# Editing a nanobody against a Treponema DUF4160 protein

The target is a DUF4160 domain-containing protein from Treponema.

Target sequence, possibly one domain of the protein: MKLPKYYDFKVCGYYLYFTAKCIIEAFHVHASDSKLTEEGAAKFFVKENGGTEIQKKGVLSQKELKIIQKFIKENYKEMYKKWSALSDSGFFTGK

Starting nanobody, numbered sequentially rather than by an antibody scheme: EVQLVESGGGLVQAGGSLRLSCVASGITSEDSVMAWYRQPPGNERDWVATIFLGITSYADSVKGRFTVSRDNAKNTLYLQMNSLEPEDTATYYCWDSSLQIWGQGTLVTVSS

Folding the sequences together gives this model.
């Protein structure tokens, strides 16, 4: 089963995608290379204000993580529209 | 109303080079993602290259041959295309994430 990507392009060399396997998780973003493997992927939960909490750094450097967090902060409303087409869960609240 | 206008396309021999430009007619965010896409005749639009905060990414088919760059002062995105192959024949489009708009495209034809 292919993972739903937020965009067909890469940001900082990584695709941004989410998993439909766990529809009870809050709005999240994975960042991984072309292979979209979970082992090396970073994972970010997205808050209502567009801020993110890093659940998993994967193989990404601190600089790469911050760049992707900035991208999410600026684009999370569009990404949320794509998320909500496949999930009923909302923004991450820290609980 | 903001528009993106691509230019620089044309007919070129295989092995040649072209430089495409995409000029925004209004204000774009310096922090936006800008991207090049291409649509080969009779096919879907494919991603080519992205630039975000000066960091570039490329589709595998063009890596090493194409270079994307952005001049924020001129509101212009560039695509330098080298070592062109007939398979690069397509209409090339630019895209901006902050405006959520596409340009009208510029045709590149690479003859063998």
């Amino acid at each position: 089963m292919k993972l739903p990507k937020y965009y067909d392009f890469k940001v900082c060399g990584y695709y941004l995608y989410f998993t439909a396997k766990c529809i009870i998780e809050a709005f999240h973003v994975h960042a991984s290379d072309s292979k979209l493997t979970e082992e090396g992927a970073a994972k970010f939960f997205v808050k209502e204000n567009g801020g993110t909490e890093i659940q998993k750094k994967g193989v990404l450097s601190q600089k790469e993580l911050k760049i992707i967090q900035k991208f999410i902060k600026e684009n999370y409303k569009e990404m949320y529209k794509k998320w909500s087409a496949l999930s009923d869960s909302g923004f991450f609240t820290g609980k | 109303e903001v528009q993106l206008v691509e230019s620089g396309g044309g007919l070129v021999q295989a092995g040649g080079s072209l430089r495409l430009s995409c000029v925004a007619s209004g204000i774009t965010s310096e922090d936006s993602v800008m991207a090049w896409y291409r649509q080969p005749p009779g096919n879907e639009r494919d991603w080519v290259a992205t630039i975000f905060l000066g960091i570039t990414s490329y589709a595998d088919s063009v890596k090493g041959r194409f270079t994307v760059s952005r001049d924020n002062a001129k509101n212009t995105l560039y695509l330098q295309m080298n070592s062109l192959e007939p398979e690069d024949t397509a209409t090339y489009y630019c895209w901006d994430s902050s405006l959520q708009i596409w340009g009208q495209g510029t045709l590149v034809t690479v003859s063998s």

All structures and effects on binding here are computed, not measured, and reflect how a structure prediction model judges the interface.

## 1. Phe52Val

The starting design is our first reference. Its Phe52, in CDR2, rests against Ile67 and Phe71 on a helical part of the target. Changing it to valine is predicted to be harmless, with no gain either, so the reference stays. Valine still reaches Ile67 but not Phe71, and contacts slip at binder residues 31, 33 and 53. A smaller hydrophobic group apparently suffices here.

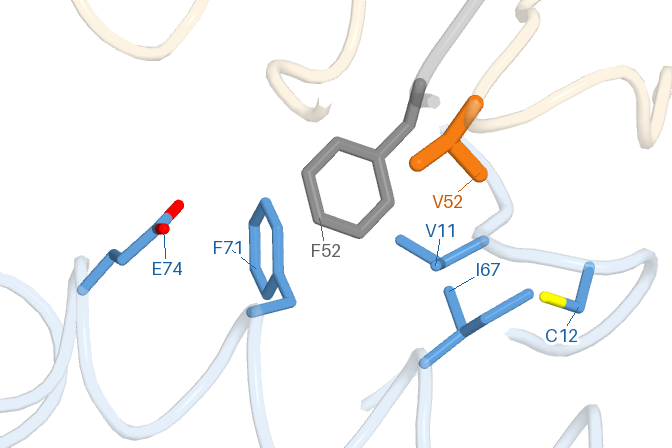
Phe52Val near target Ile67 and Phe71, with the old side chain gray, the new one orange and target residues blue. Only one of the repeated predictions is pictured each time, with dashes for its possible hydrogen bonds; the text goes by what most predictions agree on, which may be fewer bonds.

## 2. Thr50His and Phe52Tyr

This mutant changes two CDR2 residues: Thr50, which grazes target Phe9 and Lys10, and Phe52, on the Ile67/Phe71 patch. It is a far poorer predicted binder and is dropped. The model cannot place it confidently on the target. Both edits add bulk and a polar group near hydrophobic surface, and either could be responsible.

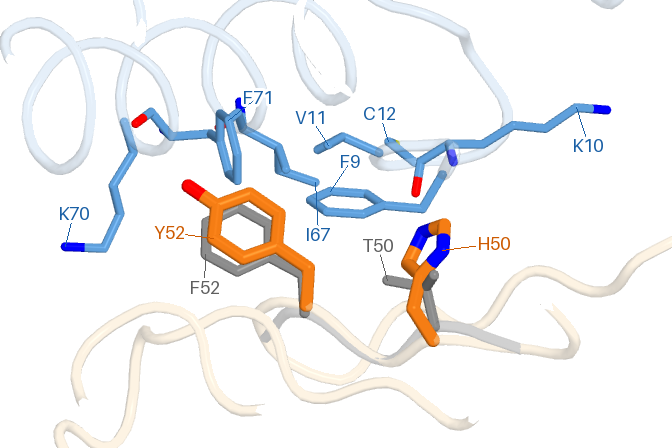
Thr50His and Phe52Tyr laid onto the reference pose, near target Phe9, Lys10, Ile67 and Phe71.

## 3. Ile55Val

Ile55 in CDR2 touches both the target's loop residue Cys12 and its helix residue Ile67. Trimming it to valine is predicted to be helpful, and this mutant becomes the reference. Val55 keeps Cys12 but draws back from Ile67, while binder Asp31 no longer packs against target Glu74. The loop may sit more comfortably this way, though the contacts offer no clear explanation.

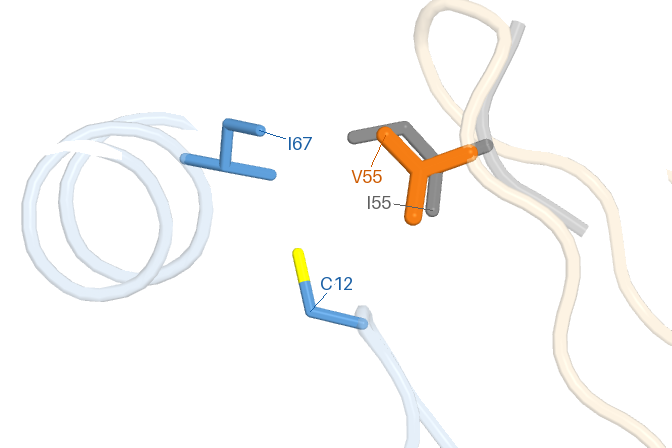
Ile55Val beside target Cys12 and Ile67.

## 4. Phe52Asp

Here an aspartate replaces the binder ring that covers target Ile67 and Phe71. By the model, the mutant is much less likely to bind, and we keep the reference. No reliable pose emerges. Since valine is tolerated, losing the ring is probably not the main problem. More likely, the carboxylate must shed its water against a surface that gives it nothing in return.

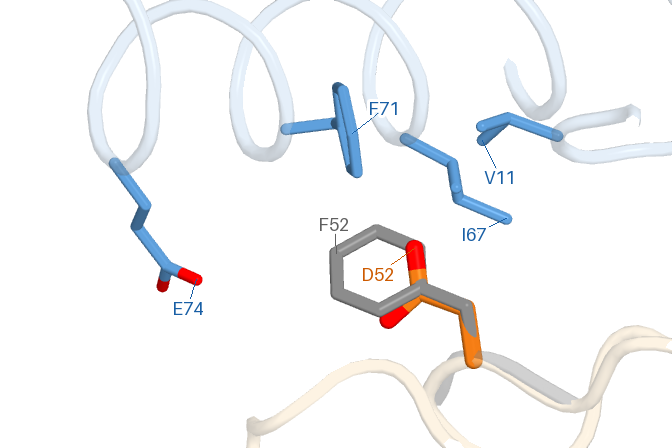
Phe52Asp overlaid on the reference pose, near target Val11, Ile67, Phe71 and Glu74.

## 5. Thr50Ile and Val55Ile

Binder Thr50, at the edge of target Phe9 and Lys10, and Val55, against target Cys12, both become isoleucine. The pair is predicted to bind worse and is not kept.

Ile50 packs against Phe9, and Ile55 trades Cys12 for Ile67. Target Asp8 loses its hydrogen bond and packing with binder Tyr37 and engages binder Trp47 instead, while binder Ser57 exchanges packing on Lys10 for a hydrogen bond to its backbone. The target loop seems to sit differently. Undoing the helpful Ile55Val edit could account for the loss, so the effect of Ile50 remains unclear.

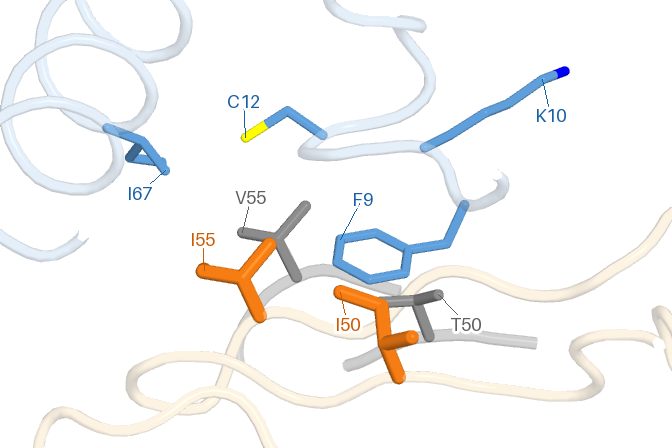
Thr50Ile and Val55Ile with target Phe9, Lys10, Cys12 and Ile67.

## 6. Asp31Glu

Asp31 in CDR1 forms a salt bridge with target Lys70 but also lies near the like-charged target Glu74. Lengthening it to glutamate leaves predicted binding about the same, and the reference stands. The salt bridge disappears while Glu74 remains close, which suggests that the bridge is worth little.

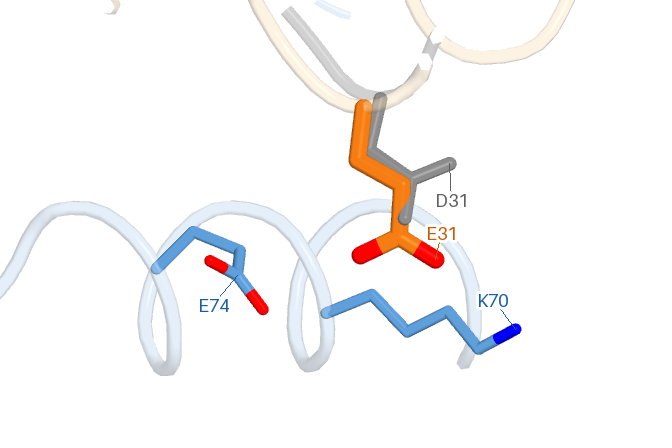
Asp31Glu next to target Lys70 and Glu74.

## 7. Asp31Leu

Leucine now replaces the same binder aspartate, removing its charge from between target Lys70 and Glu74. The result is a better predicted binder and the new reference. Leu31 packs against both residues. Lysine and glutamate have hydrocarbon stems beneath their charged tips, and leucine can probably lie along these while escaping the repulsion from Glu74.

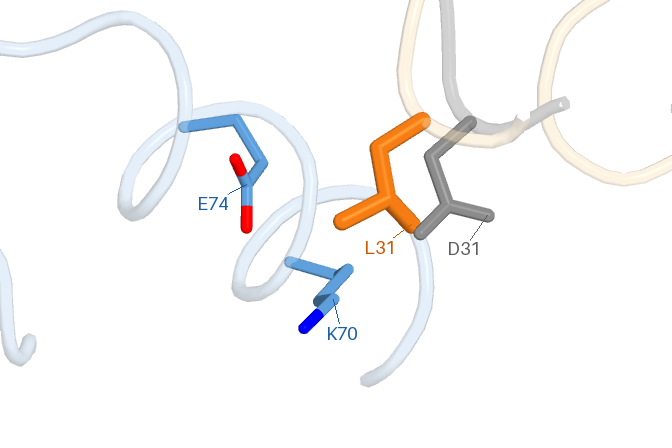
Asp31Leu alongside target Lys70 and Glu74.

## 8. Val55Trp

In the current reference, binder Val55 touches target Cys12 and also reaches Ile67. Tryptophan in its place is predicted to be harmless but no better, so valine stays. The indole keeps both contacts and extends to target Lys63 and Glu64. There appears to be room here, which makes size alone a poor explanation for valine's advantage over isoleucine. The extra surface covered brings no evident reward.

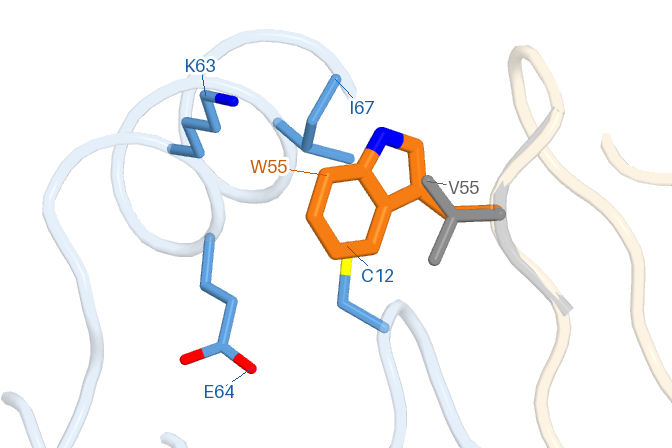
Val55Trp among target Cys12, Lys63, Glu64 and Ile67.

## 9. Phe52Ala and Tyr58Phe

Binder Phe52, now lying against target Ile67, Lys70 and Phe71, is cut back to alanine. Tyr58, a CDR2 residue that only brushes target Lys10, loses its hydroxyl. This mutant is predicted to bind far worse and is discarded. Its position on the target is uncertain. A lone methyl may leave bare a patch that valine can still partly cover, but the two edits are not separated.

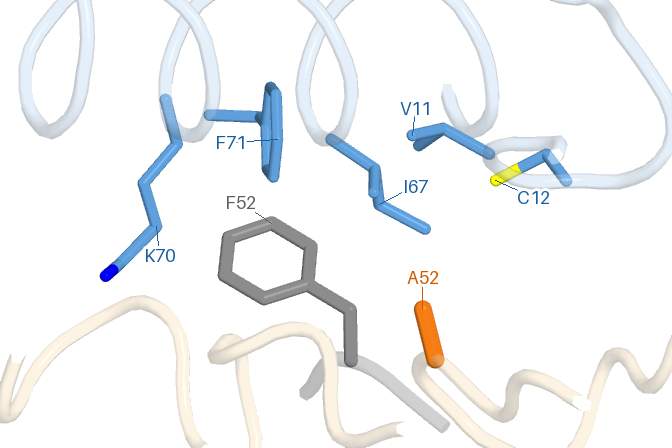
The Phe52Ala edit, with target Ile67, Lys70 and Phe71 nearby.

## 10. Phe52Lys

This edit puts a long, positively charged side chain where binder Phe52 meets target Ile67, Lys70 and Phe71. It is predicted to be very harmful, and the reference is unchanged. Again the model settles on no convincing complex. With aspartate and lysine each so costly, the likely problem is burying a charge of either sign, and target Lys70 may add repulsion in this case.

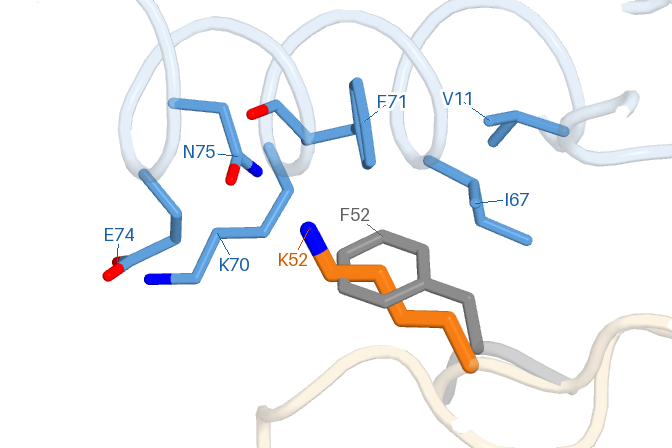
Phe52Lys superposed on the reference pose, near target Ile67, Lys70, Phe71 and Glu74.

## 11. Ser57Gly and Tyr58Ala

Ser57 in CDR2 packs against target Lys10 and hydrogen-bonds to the backbone of Cys12 and Gly13, while its neighbor Tyr58 just skims Lys10. With glycine and alanine in their places, the nanobody is far less likely to bind, by the model, and neither edit is kept. Gly57 makes no consistent contact, whereas Ala58 still skims Lys10. That casts suspicion on the lost serine, although this pair cannot settle the matter.

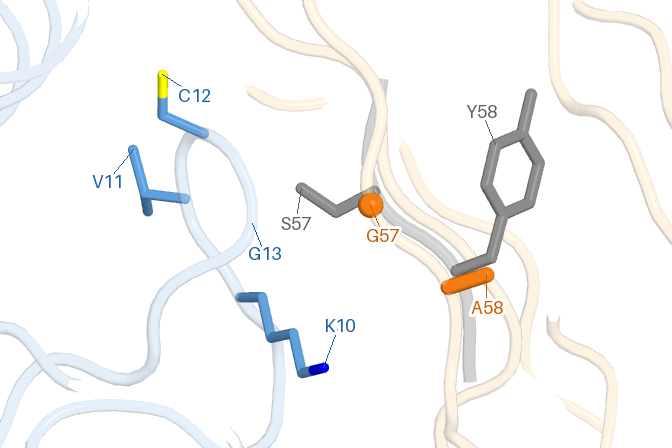
Ser57Gly and Tyr58Ala along the target loop from Lys10 to Gly13.

## 12. Ser57Glu

Binder Ser57, with its hold on target Lys10 and the Cys12–Gly13 backbone, becomes glutamate. The mutant is a much poorer predicted binder, so serine stays.

Glu57 retains the Lys10 packing and the Gly13 hydrogen bond but loses the bond to Cys12. Further away, binder Tyr37 lets go of target Asp8, and binder Leu31 of target Lys70. New CDR3 contacts, from Ser98 to target Glu74 and from Gln100 to target Glu78, do not compensate. Glutamate probably fits poorly where a small hydroxyl suits the backbone, and shifts the whole nanobody.

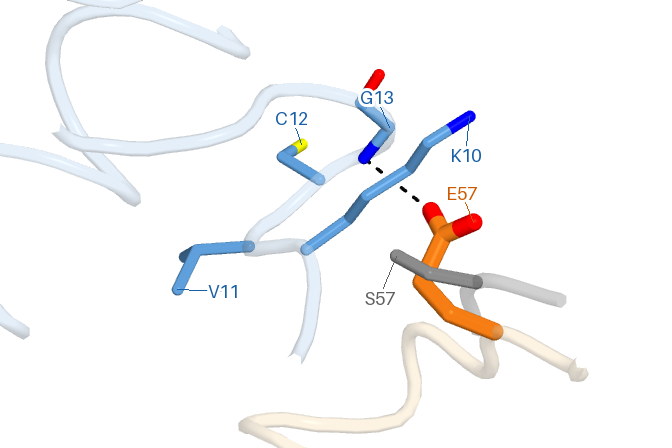
Ser57Glu beside target Lys10, Val11, Cys12 and Gly13.

## 13. Ser57Gly

This time binder Ser57 loses the side chain facing target Lys10, Cys12 and Gly13 while Tyr58 is left intact. The model predicts far worse binding, and the mutant is set aside. It has no dependable pose. The glycine edit alone is therefore enough to explain the predicted loss in mutant 11. Together with the glutamate result, this suggests that the site needs a small side chain able to hydrogen-bond to the loop.

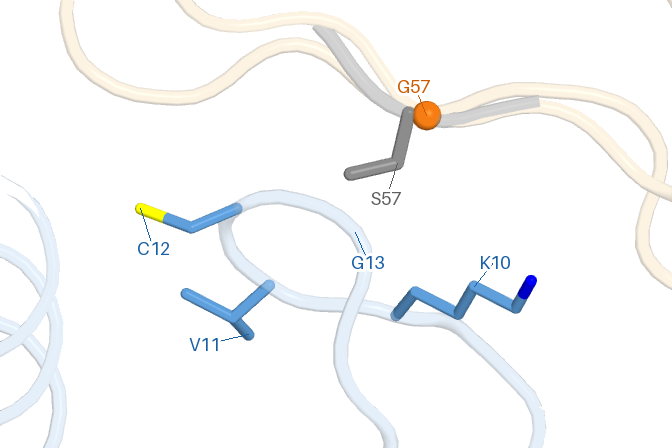
Ser57Gly next to the target's Lys10–Gly13 segment.

## 14. Ser97Pro

Ser97 in CDR3 has no lasting contact with the target. Proline there is predicted to be harmful and is not adopted. Pro97 reaches target Phe9, but binder Trp95 loses its own contact with that ring. Proline's constrained backbone may reshape CDR3, exchanging a large aromatic partner for a less effective one.

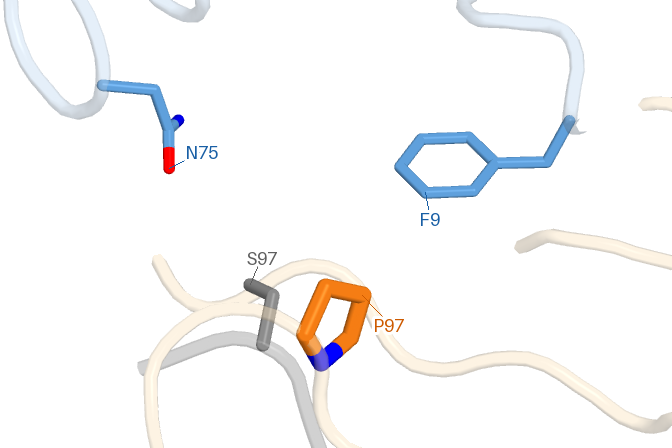
Ser97Pro near target Phe9 and Asn75.

## 15. Leu31Ile

Binder Leu31, which spans target Lys70 and Glu74, is replaced by its isomer isoleucine. The mutant is less likely to bind, by the model, and leucine remains. Ile31 touches Glu74 but misses Lys70. Being hydrophobic is apparently not enough: branching next to the backbone seems to suit this site less well than branching one carbon further out.

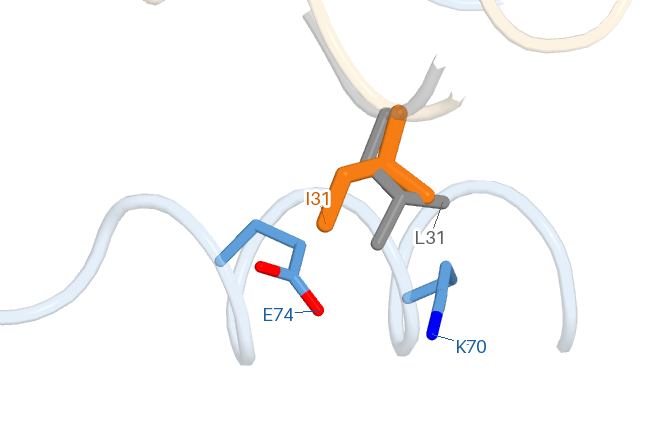
Leu31Ile with target Lys70 and Glu74.

## 16. Ser97Tyr

A tyrosine replaces binder Ser97, which makes no regular contact in the reference. The edit is predicted to be neutral and is not carried forward. Tyr97 packs against target Tyr7, Phe9 and Asn75 and hydrogen-bonds to Tyr7, and unlike proline it leaves the binder's Trp95 contact in place. The contacts do not explain why these additions bring no gain.

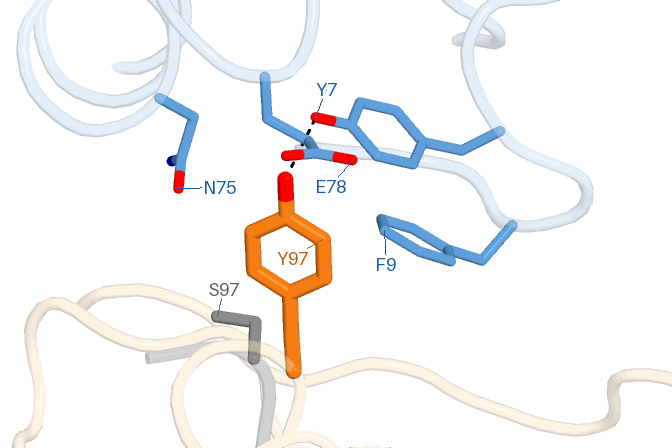
Ser97Tyr near target Tyr7, Phe9, Asn75 and Glu78.

## 17. Leu53His

Leu53 in CDR2 leans on target Lys70. Histidine at this position gives a poorer predicted binder, so the reference holds. His53 still touches Lys70, but binder Leu31 no longer does. The flat, polar ring may be a worse partner for the lysine's stem, or may nudge it away. As in mutant 15, a predicted loss accompanies the separation of residue 31 from Lys70.

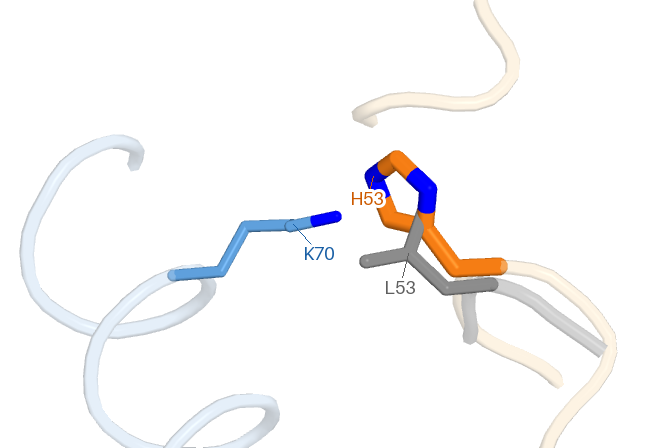
Leu53His against target Lys70.

## 18. Thr56Pro and Gln100Lys

Thr56 in CDR2, which has no stable target contact, becomes proline. Gln100 in CDR3, which hydrogen-bonds to target Glu78 in the starting design but now only grazes it, becomes lysine. This mutant is predicted to bind better and takes over as the reference.

Lys100 forms a salt bridge with Glu78, and Pro56 lightly touches target Gly13. The charge pair is an appealing explanation, but proline could also help by steadying the backbone next to binder Ser57. Neither edit is tested alone, so the gain belongs to the pair.

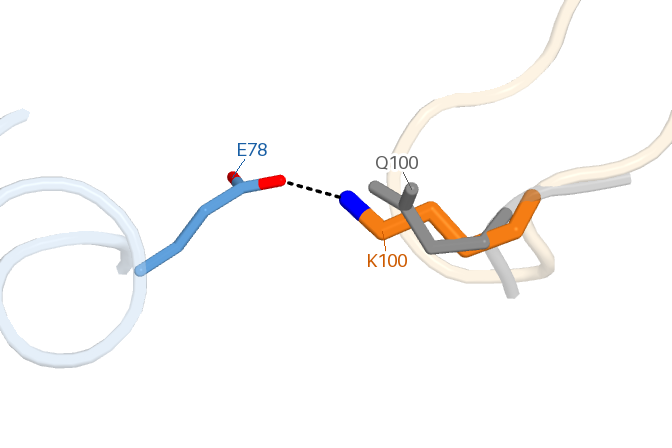
The Gln100Lys edit beside target Glu78.

## 19. Leu99Lys

Leu99 in CDR3 makes no sustained contact with the target. Swapping it for lysine makes no real difference to predicted binding, and the reference is retained. Lys99 finds no partner either, so extra positive charge in CDR3 does not appear useful in itself.

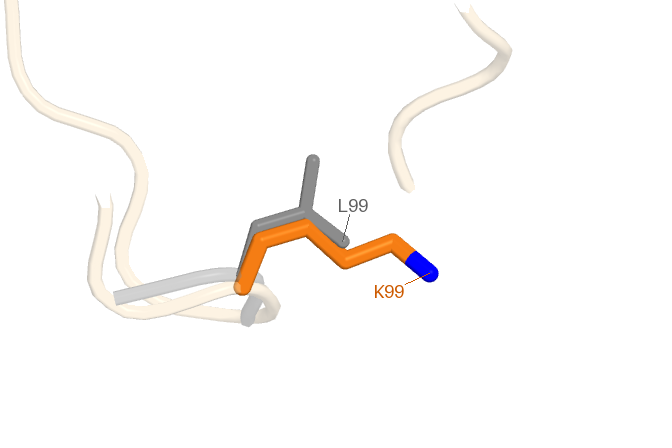
Leu99Lys, with no target residue close enough to be drawn.

## What the target wants from a binder

The best design is mutant 18, which carries Asp31Leu, Ile55Val, Thr56Pro and Gln100Lys. It is a far better predicted binder than the starting nanobody, although the model is only moderately confident of its interface.

Final sequence: EVQLVESGGGLVQAGGSLRLSCVASGITSELSVMAWYRQPPGNERDWVATIFLGVPSYADSVKGRFTVSRDNAKNTLYLQMNSLEPEDTATYYCWDSSLKIWGQGTLVTVSS

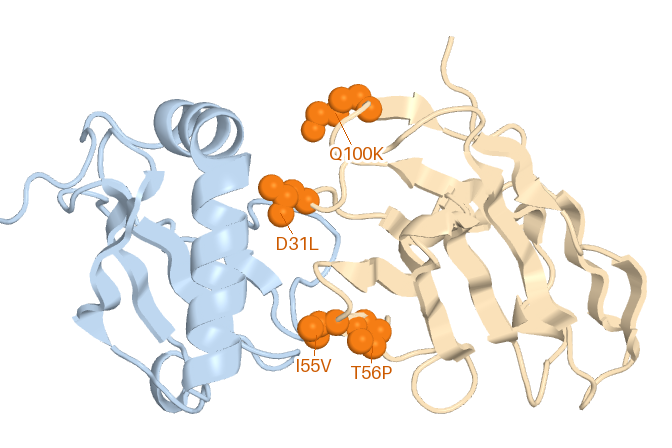
The whole final complex, with the target pale blue, the binder pale orange and side chains that differ from the start shown as orange spheres.

On the target's helical surface, the predictions favor nonpolar packing. Binder position 52 needs a hydrophobic side chain over Ile67 and Phe71, with phenylalanine retained and valine tolerated in the starting design. Leucines at binder positions 31 and 53 suit the stem of target Lys70, and Leu31 also covers Glu74. Valine is preferred to isoleucine at binder position 55, beside target Cys12, where tryptophan also fits without benefit. Binder Lys100 complements target Glu78, though its support comes only in combination with Pro56.

On the target's Asp8–Gly13 loop, the predictions favor keeping the small, polar binder Ser57, hydrogen-bonded to the backbone of Cys12 and Gly13. Binder Val33, Trp47, Thr50 and Trp95 gather around target Phe9, and Thr50 also bonds to the Lys10 backbone. From the binder's framework, Tyr37 hydrogen-bonds to target Asp8, while Asp60 pairs with target Lys10 and hydrogen-bonds to Ser34. Of these supporting residues only Thr50 is edited, and never alone, so their importance is inferred from the modelled structure.

The predictions argue most strongly against a charge at binder position 52 and against glycine or glutamate at 57. They also disfavor an acidic residue or isoleucine at 31, histidine at 53 and proline at 97. Simply covering more of the target earns little in these models, which reward a close fit to its helical surface and the adjoining loop.